Side-chain replacements in a nanobody against an Acetobacter ABM domain-containing protein

The target is an ABM domain-containing protein from Acetobacter: MSEEITVVAFVKAKPGAEQQVADAMKGCVAPTRQEAGNLSYVPQKDQDDPQTFVFVERWVSRQSLNEHMETPHFKAMIASVQDLLDAPVTVHVLKPLAGV

The starting nanobody, numbered sequentially along its chain, is: DVQLVESGGGLVQAGGSLRVSCAASGRTISKYPMGWFRQAPGKEREFVAAITVITGKTYYADSVKGRFTISRDSAKNTVYLQMNSLKPEDTAVYYCAATLIQYEDLLYSEKLYNYWGQGTQVTVSS

The predicted pose of the binder on its target:
Amino acid sequence: MSEEITVVAFVKAKPGAEQQVADAMKGCVAPTRQEAGNLSYVPQKDQDDPQTFVFVERWVSRQSLNEHMETPHFKAMIASVQDLLDAPVTVHVLKPLAGV
Amino acid sequence: DVQLVESGGGLVQAGGSLRVSCAASGRTISKYPMGWFRQAPGKEREFVAAITVITGKTYYADSVKGRFTISRDSAKNTVYLQMNSLKPEDTAVYYCAATLIQYEDLLYSEKLYNYWGQGTQVTVSS
Repeated sequence: MSEEITVVAFVKAKPGAEQQVADAMKGCVAPTRQEAGNLSYVPQKDQDDPQTFVFVERWVSRQSLNEHMETPHFKAMIASVQDLLDAPVTVHVLKPLAGV
Repeated sequence: DVQLVESGGGLVQAGGSLRVSCAASGRTISKYPMGWFRQAPGKEREFVAAITVITGKTYYADSVKGRFTISRDSAKNTVYLQMNSLKPEDTAVYYCAATLIQYEDLLYSEKLYNYWGQGTQVTVSS
């Protein structure tokens, strides 16, 4: 619990590449959820900005997130979108504010 | 796509300074986290420095802290590594790299980086 992390990762598709980026993100879901350190893994679409997608994730530790980024399914997802993004993928590692 | 070309390497005496540059084409360098790595003969490539986007926060290997400075010139689409107080141990091929992922825990890891230059030789004589 105290080492558990919430992760929010922002992904911005180029105009016209939104569906391809969404499909790549969806393809990463099942294998990620089989990782021992993954607690949840949910790609989401911004309702107002069609270029913006967000992974909302929970992991048992930062180490488990680091291991995830070494997996073949993560690397395959990144390779499939490398020419389809308008900005780098930004990863935020979060903990709840105290008392919430 | 992105192509990275390093320049500015050469021979320098111990205690001297040298500035290596990484010019990017095909993509605006200011949008991506960038790093410098180096590889001495017979050794594995090792992390030297990285610079993030937006805030421009910098990271350094312990072996170069206080001596090396990474910086970015967005107008020239170029990243620099200013190397001061050079030691023979700094002799290596220096590589510039860029990543699609801003994740600070792994900026030191070459596996995070998607694009690599061909390298520039820096030789520090004693």

All structures and binding outcomes here are computed predictions, with no experimental measurements behind them.

1. In simulations of the complex, the T55D/D105E/K111S variant is predicted to bind more favorably than the starting design. The longer Glu105 keeps the salt bridge to target Arg62 and also rests against it. Ser111 trades a salt bridge with target Glu70 for a hydrogen bond, while position 55 makes no lasting contact either way. All three replacements are carried forward, though their effects cannot be separated.

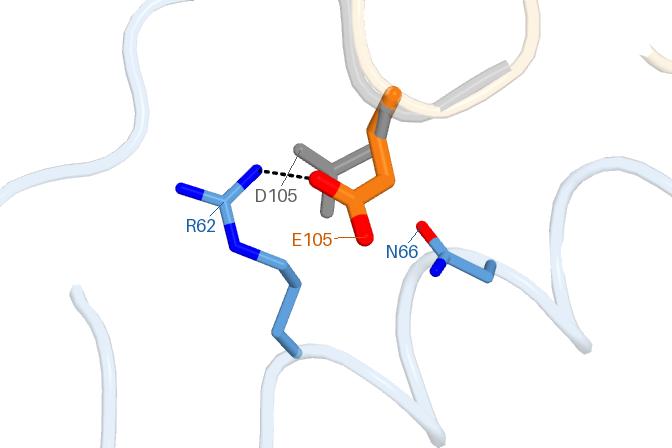
D105E beside target Arg62 and Asn66, with the old side chain gray, the new one orange and target residues blue. In every panel, a dashed line is a polar contact in that particular model; the description keeps to bonds found in a majority of the models.

2. In this binder, P33V/L100W/Y103S is predicted to reduce binding relative to variant 1. Trp100 adds a hydrogen bond to target Gln82, but Ser103 reaches only target Val91, whereas tyrosine also touched Arg62, Leu65, Asn66, Met69 and Val93. Val33 makes no stable contact, and the nanobody shifts. The gains may not cover the lost packing, and the variant is dropped.

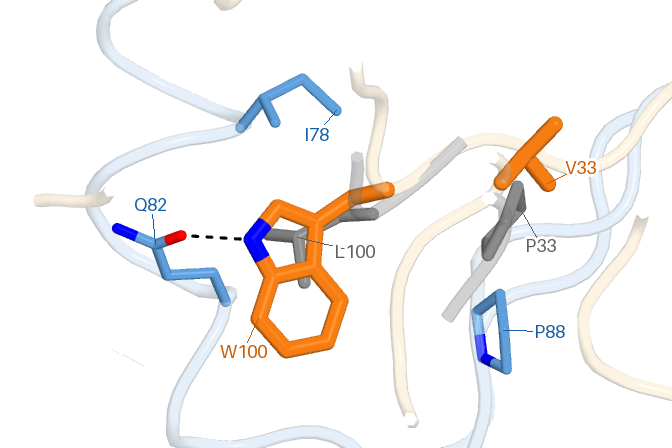
L100W and P33V with target Ile78, Gln82 and Pro88.

3. Computed scoring places R27Y/S111Y/N114F below the best design so far. Position 27 loses its salt bridge to target Asp83 and its hydrogen bond to the Gln82 backbone. Tyr111 touches target Glu70 without serine's hydrogen bond. Phe114 settles against target Lys75 and Ile78, apparently too little compensation.

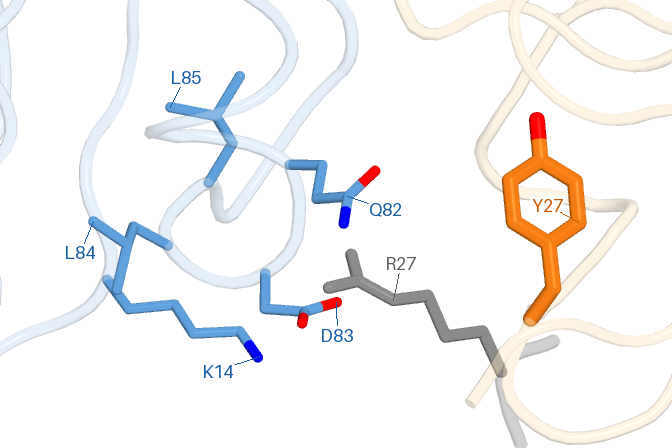
R27Y near target Lys14, Gln82 and Asp83.

4. The modelled R27G/E105D variant binds about as favorably as the best design so far. Gly27 gives up the salt bridge to target Asp83, while Asp105 keeps the one to target Arg62 and adds a hydrogen bond to Asn66. Either the lost bridge matters little or the changes offset each other. Variant 1 stays.

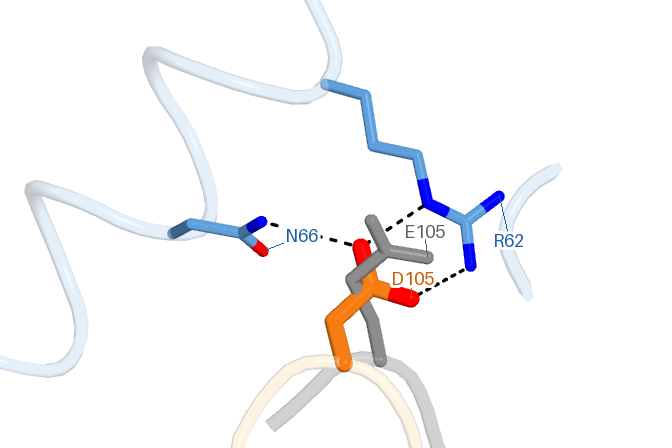
E105D with target Arg62 and Asn66.

5. V53D/I101K is expected to reduce binding sharply. In the best design so far, Val53 lies against target Pro88, and Ile101 against target Phe74 and Ile78. The variant cannot be placed reliably, so its contacts are unknown. A plausible cause is the cost of taking charged groups out of water and pressing them onto nonpolar surfaces.

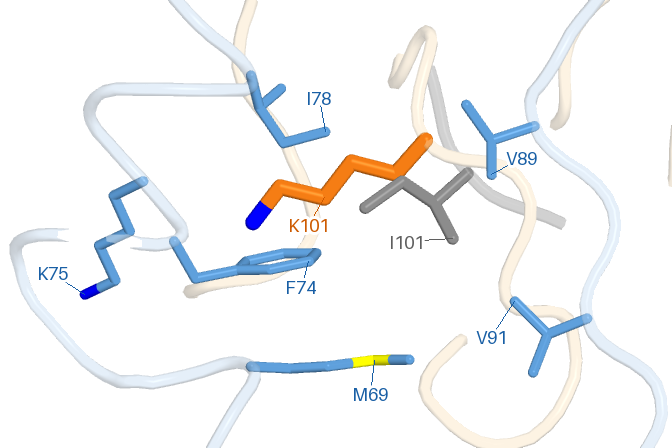
I101K laid onto the earlier design's pose, near target Phe74, Ile78 and Val91.

6. Scoring of the modelled complex puts L100F/Y103S above the best design so far. Leu100 touched target Ile78 and Gln82; the broader Phe100 also reaches Val81, Leu85, Ala87 and Pro88, keeping the backbone hydrogen bond to Val89. Ser103 exchanges tyrosine's wide contacts for a hydrogen bond to the target's Val91 backbone. The nanobody shifts, and its Lys31 meets target Leu85 and Asp86. Since variant 2 also had Ser103, the difference probably lies in phenylalanine's fit or in retaining Pro33. Both replacements are kept.

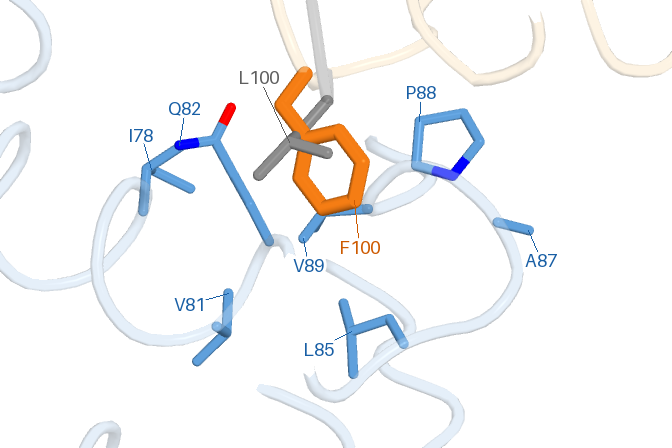
L100F among target Ile78, Val81, Gln82, Leu85, Ala87 and Pro88.

7. In simulations, P33W/Q102H is predicted to bind far less favorably than variant 6, now the best design so far. His102 preserves the backbone hydrogen bonds to target Val89 and Val91, but Trp33 loses proline's contact with target Pro88. Binder Lys31 also lets go of target Leu85 and Asp86, suggesting that its loop, CDR1, is disturbed.

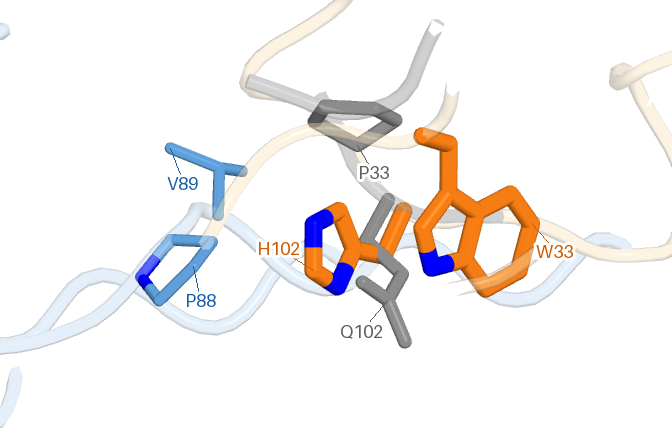
Q102H and P33W beside target Pro88 and Val89.

8. In this binder, Q102V/E105N greatly reduces predicted binding. Val102 retains glutamine's backbone pairing and its contact with target Pro88. Asn105 still touches target Val93 but loses a backbone hydrogen bond with Arg62, and binder Lys31 disengages again. These losses may contribute, though neither replacement can be blamed alone.

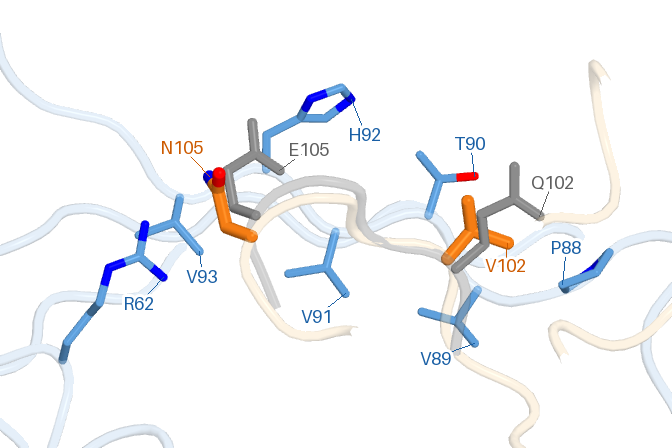
Q102V and E105N with target Arg62, Pro88, Val89, Val91 and Val93.

9. Computed scoring places S111R/L112W far below the best design so far, with no dependable binding geometry. Ser111 was tucked against target Asn66, Met69 and Glu70, hydrogen bonding to the last, while Leu112 only grazed Met69. Two larger side chains may crowd this target helix.

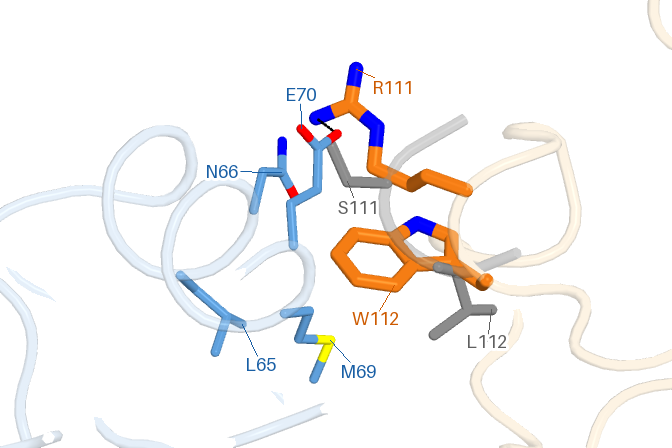
S111R and L112W near target Leu65, Asn66, Met69 and Glu70.

10. The P33V/Q102Y variant is predicted to bind less favorably than the best design so far. Tyr102 keeps glutamine's contacts, but Val33 lacks proline's contact with target Pro88. Binder Phe100 also parts from target Ile78, and binder Ser109 loses its hydrogen bond to target Asn66, which suggests a looser fit overall.

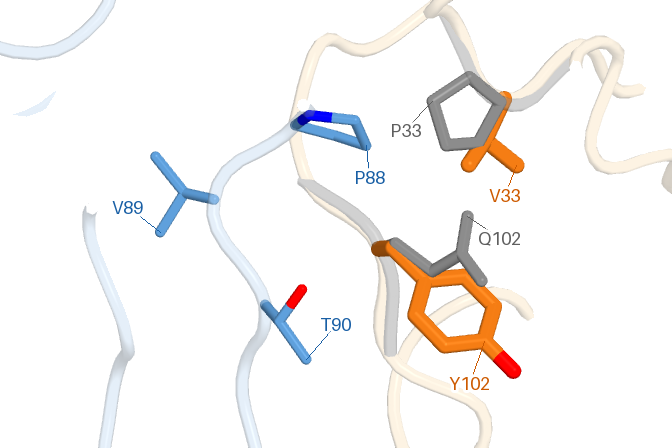
Q102Y and P33V beside target Pro88, Val89 and Thr90.

11. K31N/F100Y is predicted to weaken binding. Asn31 merely brushes target Pro88, giving up lysine's contacts with Leu85 and Asp86. Tyr100 loses touch with target Ile78 and Val81. Its added hydroxyl may suit that nonpolar patch poorly, although the shorter side chain at 31 could matter as much.

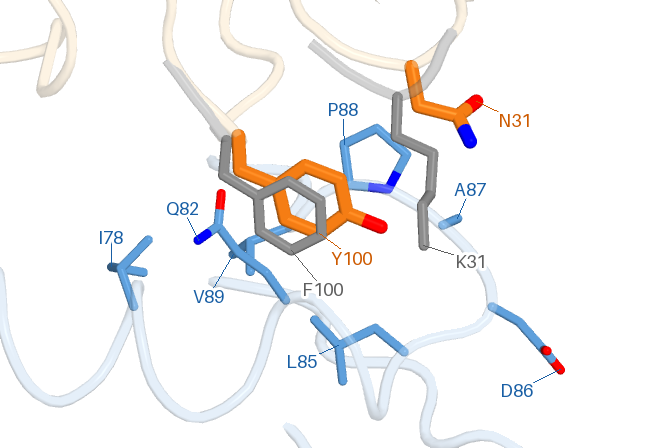
F100Y and K31N with target Ile78, Gln82, Leu85, Asp86 and Pro88.

12. Scoring predicts that Q102Y/S111R falls far below the best design so far. Tyr102 keeps the backbone pairing but leans on target Thr90 instead of Pro88. Arg111 forms a salt bridge with target Glu70 yet loses Met69, and binder Lys31 detaches. The new charge pair seems unable to offset the altered fit.

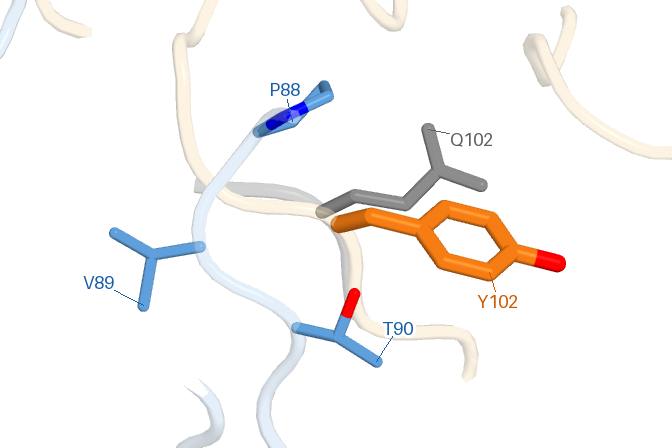
Q102Y alongside target Pro88, Val89 and Thr90.

13. In simulations, F100Q/I101W/E105V is predicted to bind far less favorably than the best design so far, and its placement is uncertain. It puts a polar amide where Phe100 met a largely hydrophobic pocket, a bulky ring where Ile101 met target Phe74, Ile78 and Val91, and a nonpolar group where Glu105 lay near target Arg62. Any of these could be responsible.

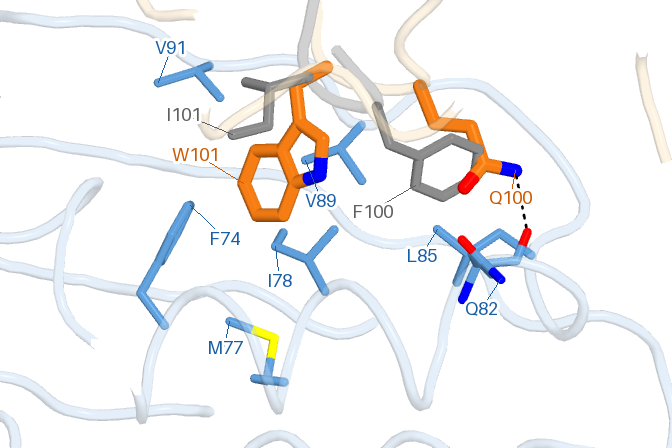
F100Q and I101W with target Phe74, Ile78, Gln82, Leu85 and Val91.

14. In this binder, I101V/N114Q boosts predicted binding over variant 6. Val101, one carbon smaller than isoleucine, releases target Phe74 but holds Ile78 and Val91. Gln114, one carbon longer than asparagine, gains a steady contact with target Ile78. Together they may fit around that residue more comfortably, and both are carried forward.

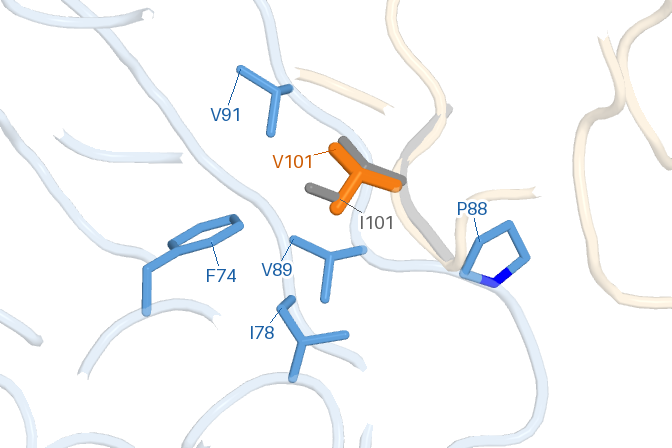
I101V near target Phe74, Ile78 and Val91.

15. Computed scoring puts Y32S/S111Q far below variant 14, now the best design so far. Ser32 loses tyrosine's packing and hydrogen bond with target Gln82. Gln111 keeps most of serine's contacts, but not the hydrogen bond to the target's Asn66 backbone. With binder Lys31 also leaving target Leu85 and Asp86, both ends of the interface appear loosened.

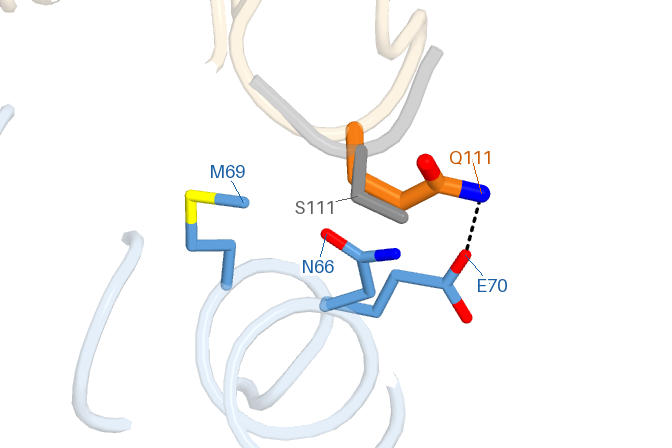
S111Q beside target Asn66, Met69 and Glu70.

16. The modelled F100L/V101I/Q102Y variant binds much less favorably than the best design so far. Leu100 gives up target Val81, Leu85, Ala87 and Pro88. Ile101 swaps target Ile78 for Phe74, Tyr102 leaves target Pro88, and binder Lys31 loses its contacts. The backbone pairing survives, so thinner side-chain packing is a likely cause.

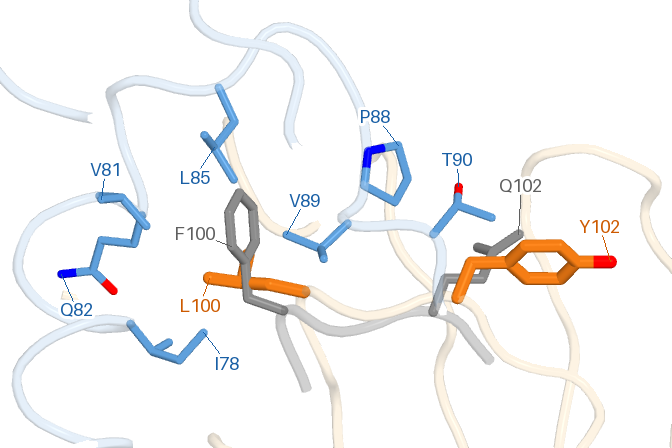
F100L and Q102Y with target Ile78, Val81, Leu85 and Pro88.

17. L106F/S109T/S111N is expected to reduce binding greatly. Phe106 exchanges target Met69 for Asn66, and Thr109 loses serine's hydrogen bond to that same Asn66. Asn111 no longer touches target Met69 or hydrogen bonds to Glu70. Binder Lys31 and Tyr32 lose hydrogen bonds too, so extra bulk along this helix may unsettle distant contacts.

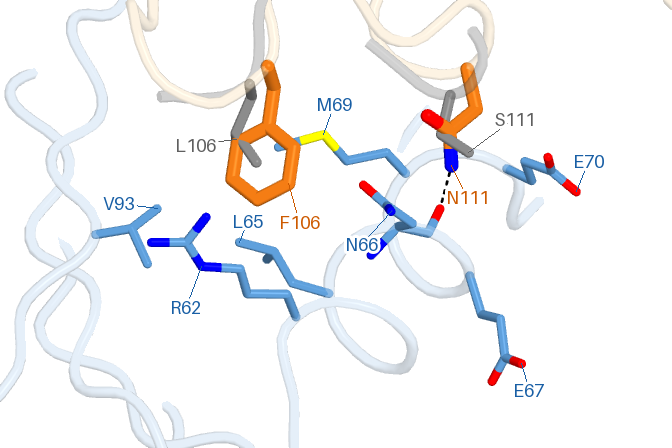
L106F and S111N near target Leu65, Asn66, Met69, Glu70 and Val93.

18. Scoring of the modelled complex places F100L/S111K far below the best design so far. Leu100 misses target Val81, Ala87 and Pro88. Lys111 restores the starting salt bridge to target Glu70, but loses Met69 and the hydrogen bond to the Asn66 backbone. Close fit again seems to outweigh an added charge pair.

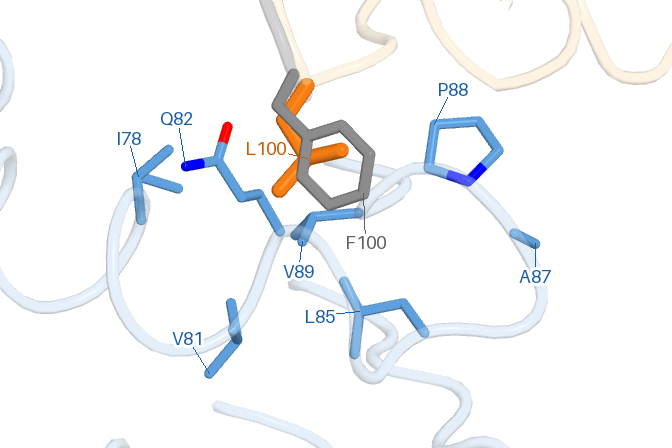
F100L among target Ile78, Val81, Gln82, Leu85, Ala87 and Pro88.

19. In simulations, F100L/Q102Y/S111R is predicted to bind far less favorably than the best design so far. Leu100's packing shrinks to target Ile78 and Gln82, and Tyr102 loses target Pro88. Arg111 bridges to target Glu70 at the expense of Met69 and the Asn66 backbone bond. Binder Lys31 and Tyr32 also shed hydrogen bonds, so the cost is probably spread across several sites.

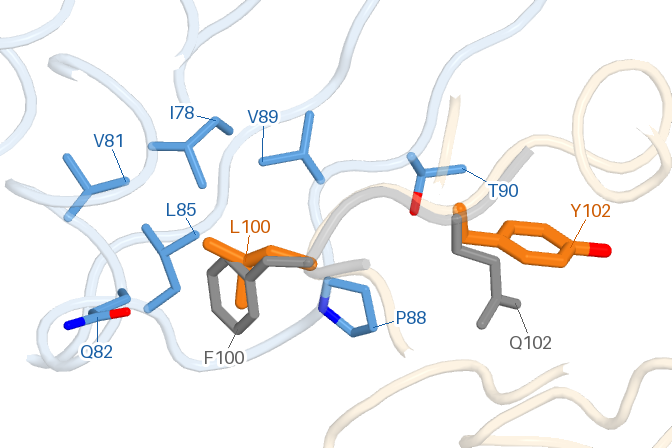
F100L and Q102Y beside target Ile78, Gln82, Pro88 and Val89.

The best design overall is variant 14, which carries T55D/L100F/I101V/Y103S/D105E/K111S/N114Q and is predicted to bind far more favorably than the starting nanobody, with a confidently modelled interface. Its sequence is: DVQLVESGGGLVQAGGSLRVSCAASGRTISKYPMGWFRQAPGKEREFVAAITVIDGKTYYADSVKGRFTISRDSAKNTVYLQMNSLKPEDTAVYYCAATFVQSEELLYSESLYQYWGQGTQVTVSS

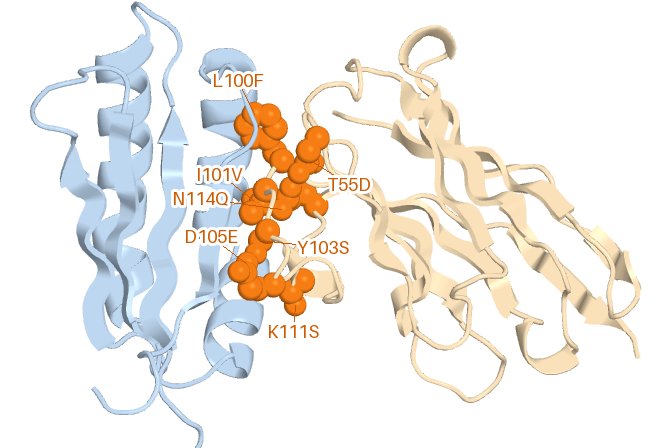
The whole final complex, with the target pale blue, the binder pale orange and side chains that differ from the start as orange spheres.

For this target, the predictions favor a CDR3 loop whose positions 100 and 102 pair backbone to backbone with target Val89 and Val91. That pairing persists in many poorer variants, so the surrounding side chains appear decisive. The preferred set has phenylalanine at 100, filling the pocket between target Ile78 and Pro88, a compact hydrophobic valine at 101, and glutamine at 102 and 114. Serine at 103 hydrogen bonds to the target's Val91 backbone.

Along the target helix from Arg62 to Glu70, the models favor an acidic residue at binder position 105, leucine at 106, and small, hydrogen-bonding serines at 109 and 111. Across the site, they favor keeping binder Lys31, Tyr32, Pro33 and Val53 against the target stretch from Gln82 to Pro88.

The predictions argue against charges at binder positions 53 and 101, larger residues at 111 even when they add a salt bridge, replacing Phe100 or Gln102, and changes that pull CDR1 off the target. Because every replacement came with others, these preferences describe combinations more securely than single residues.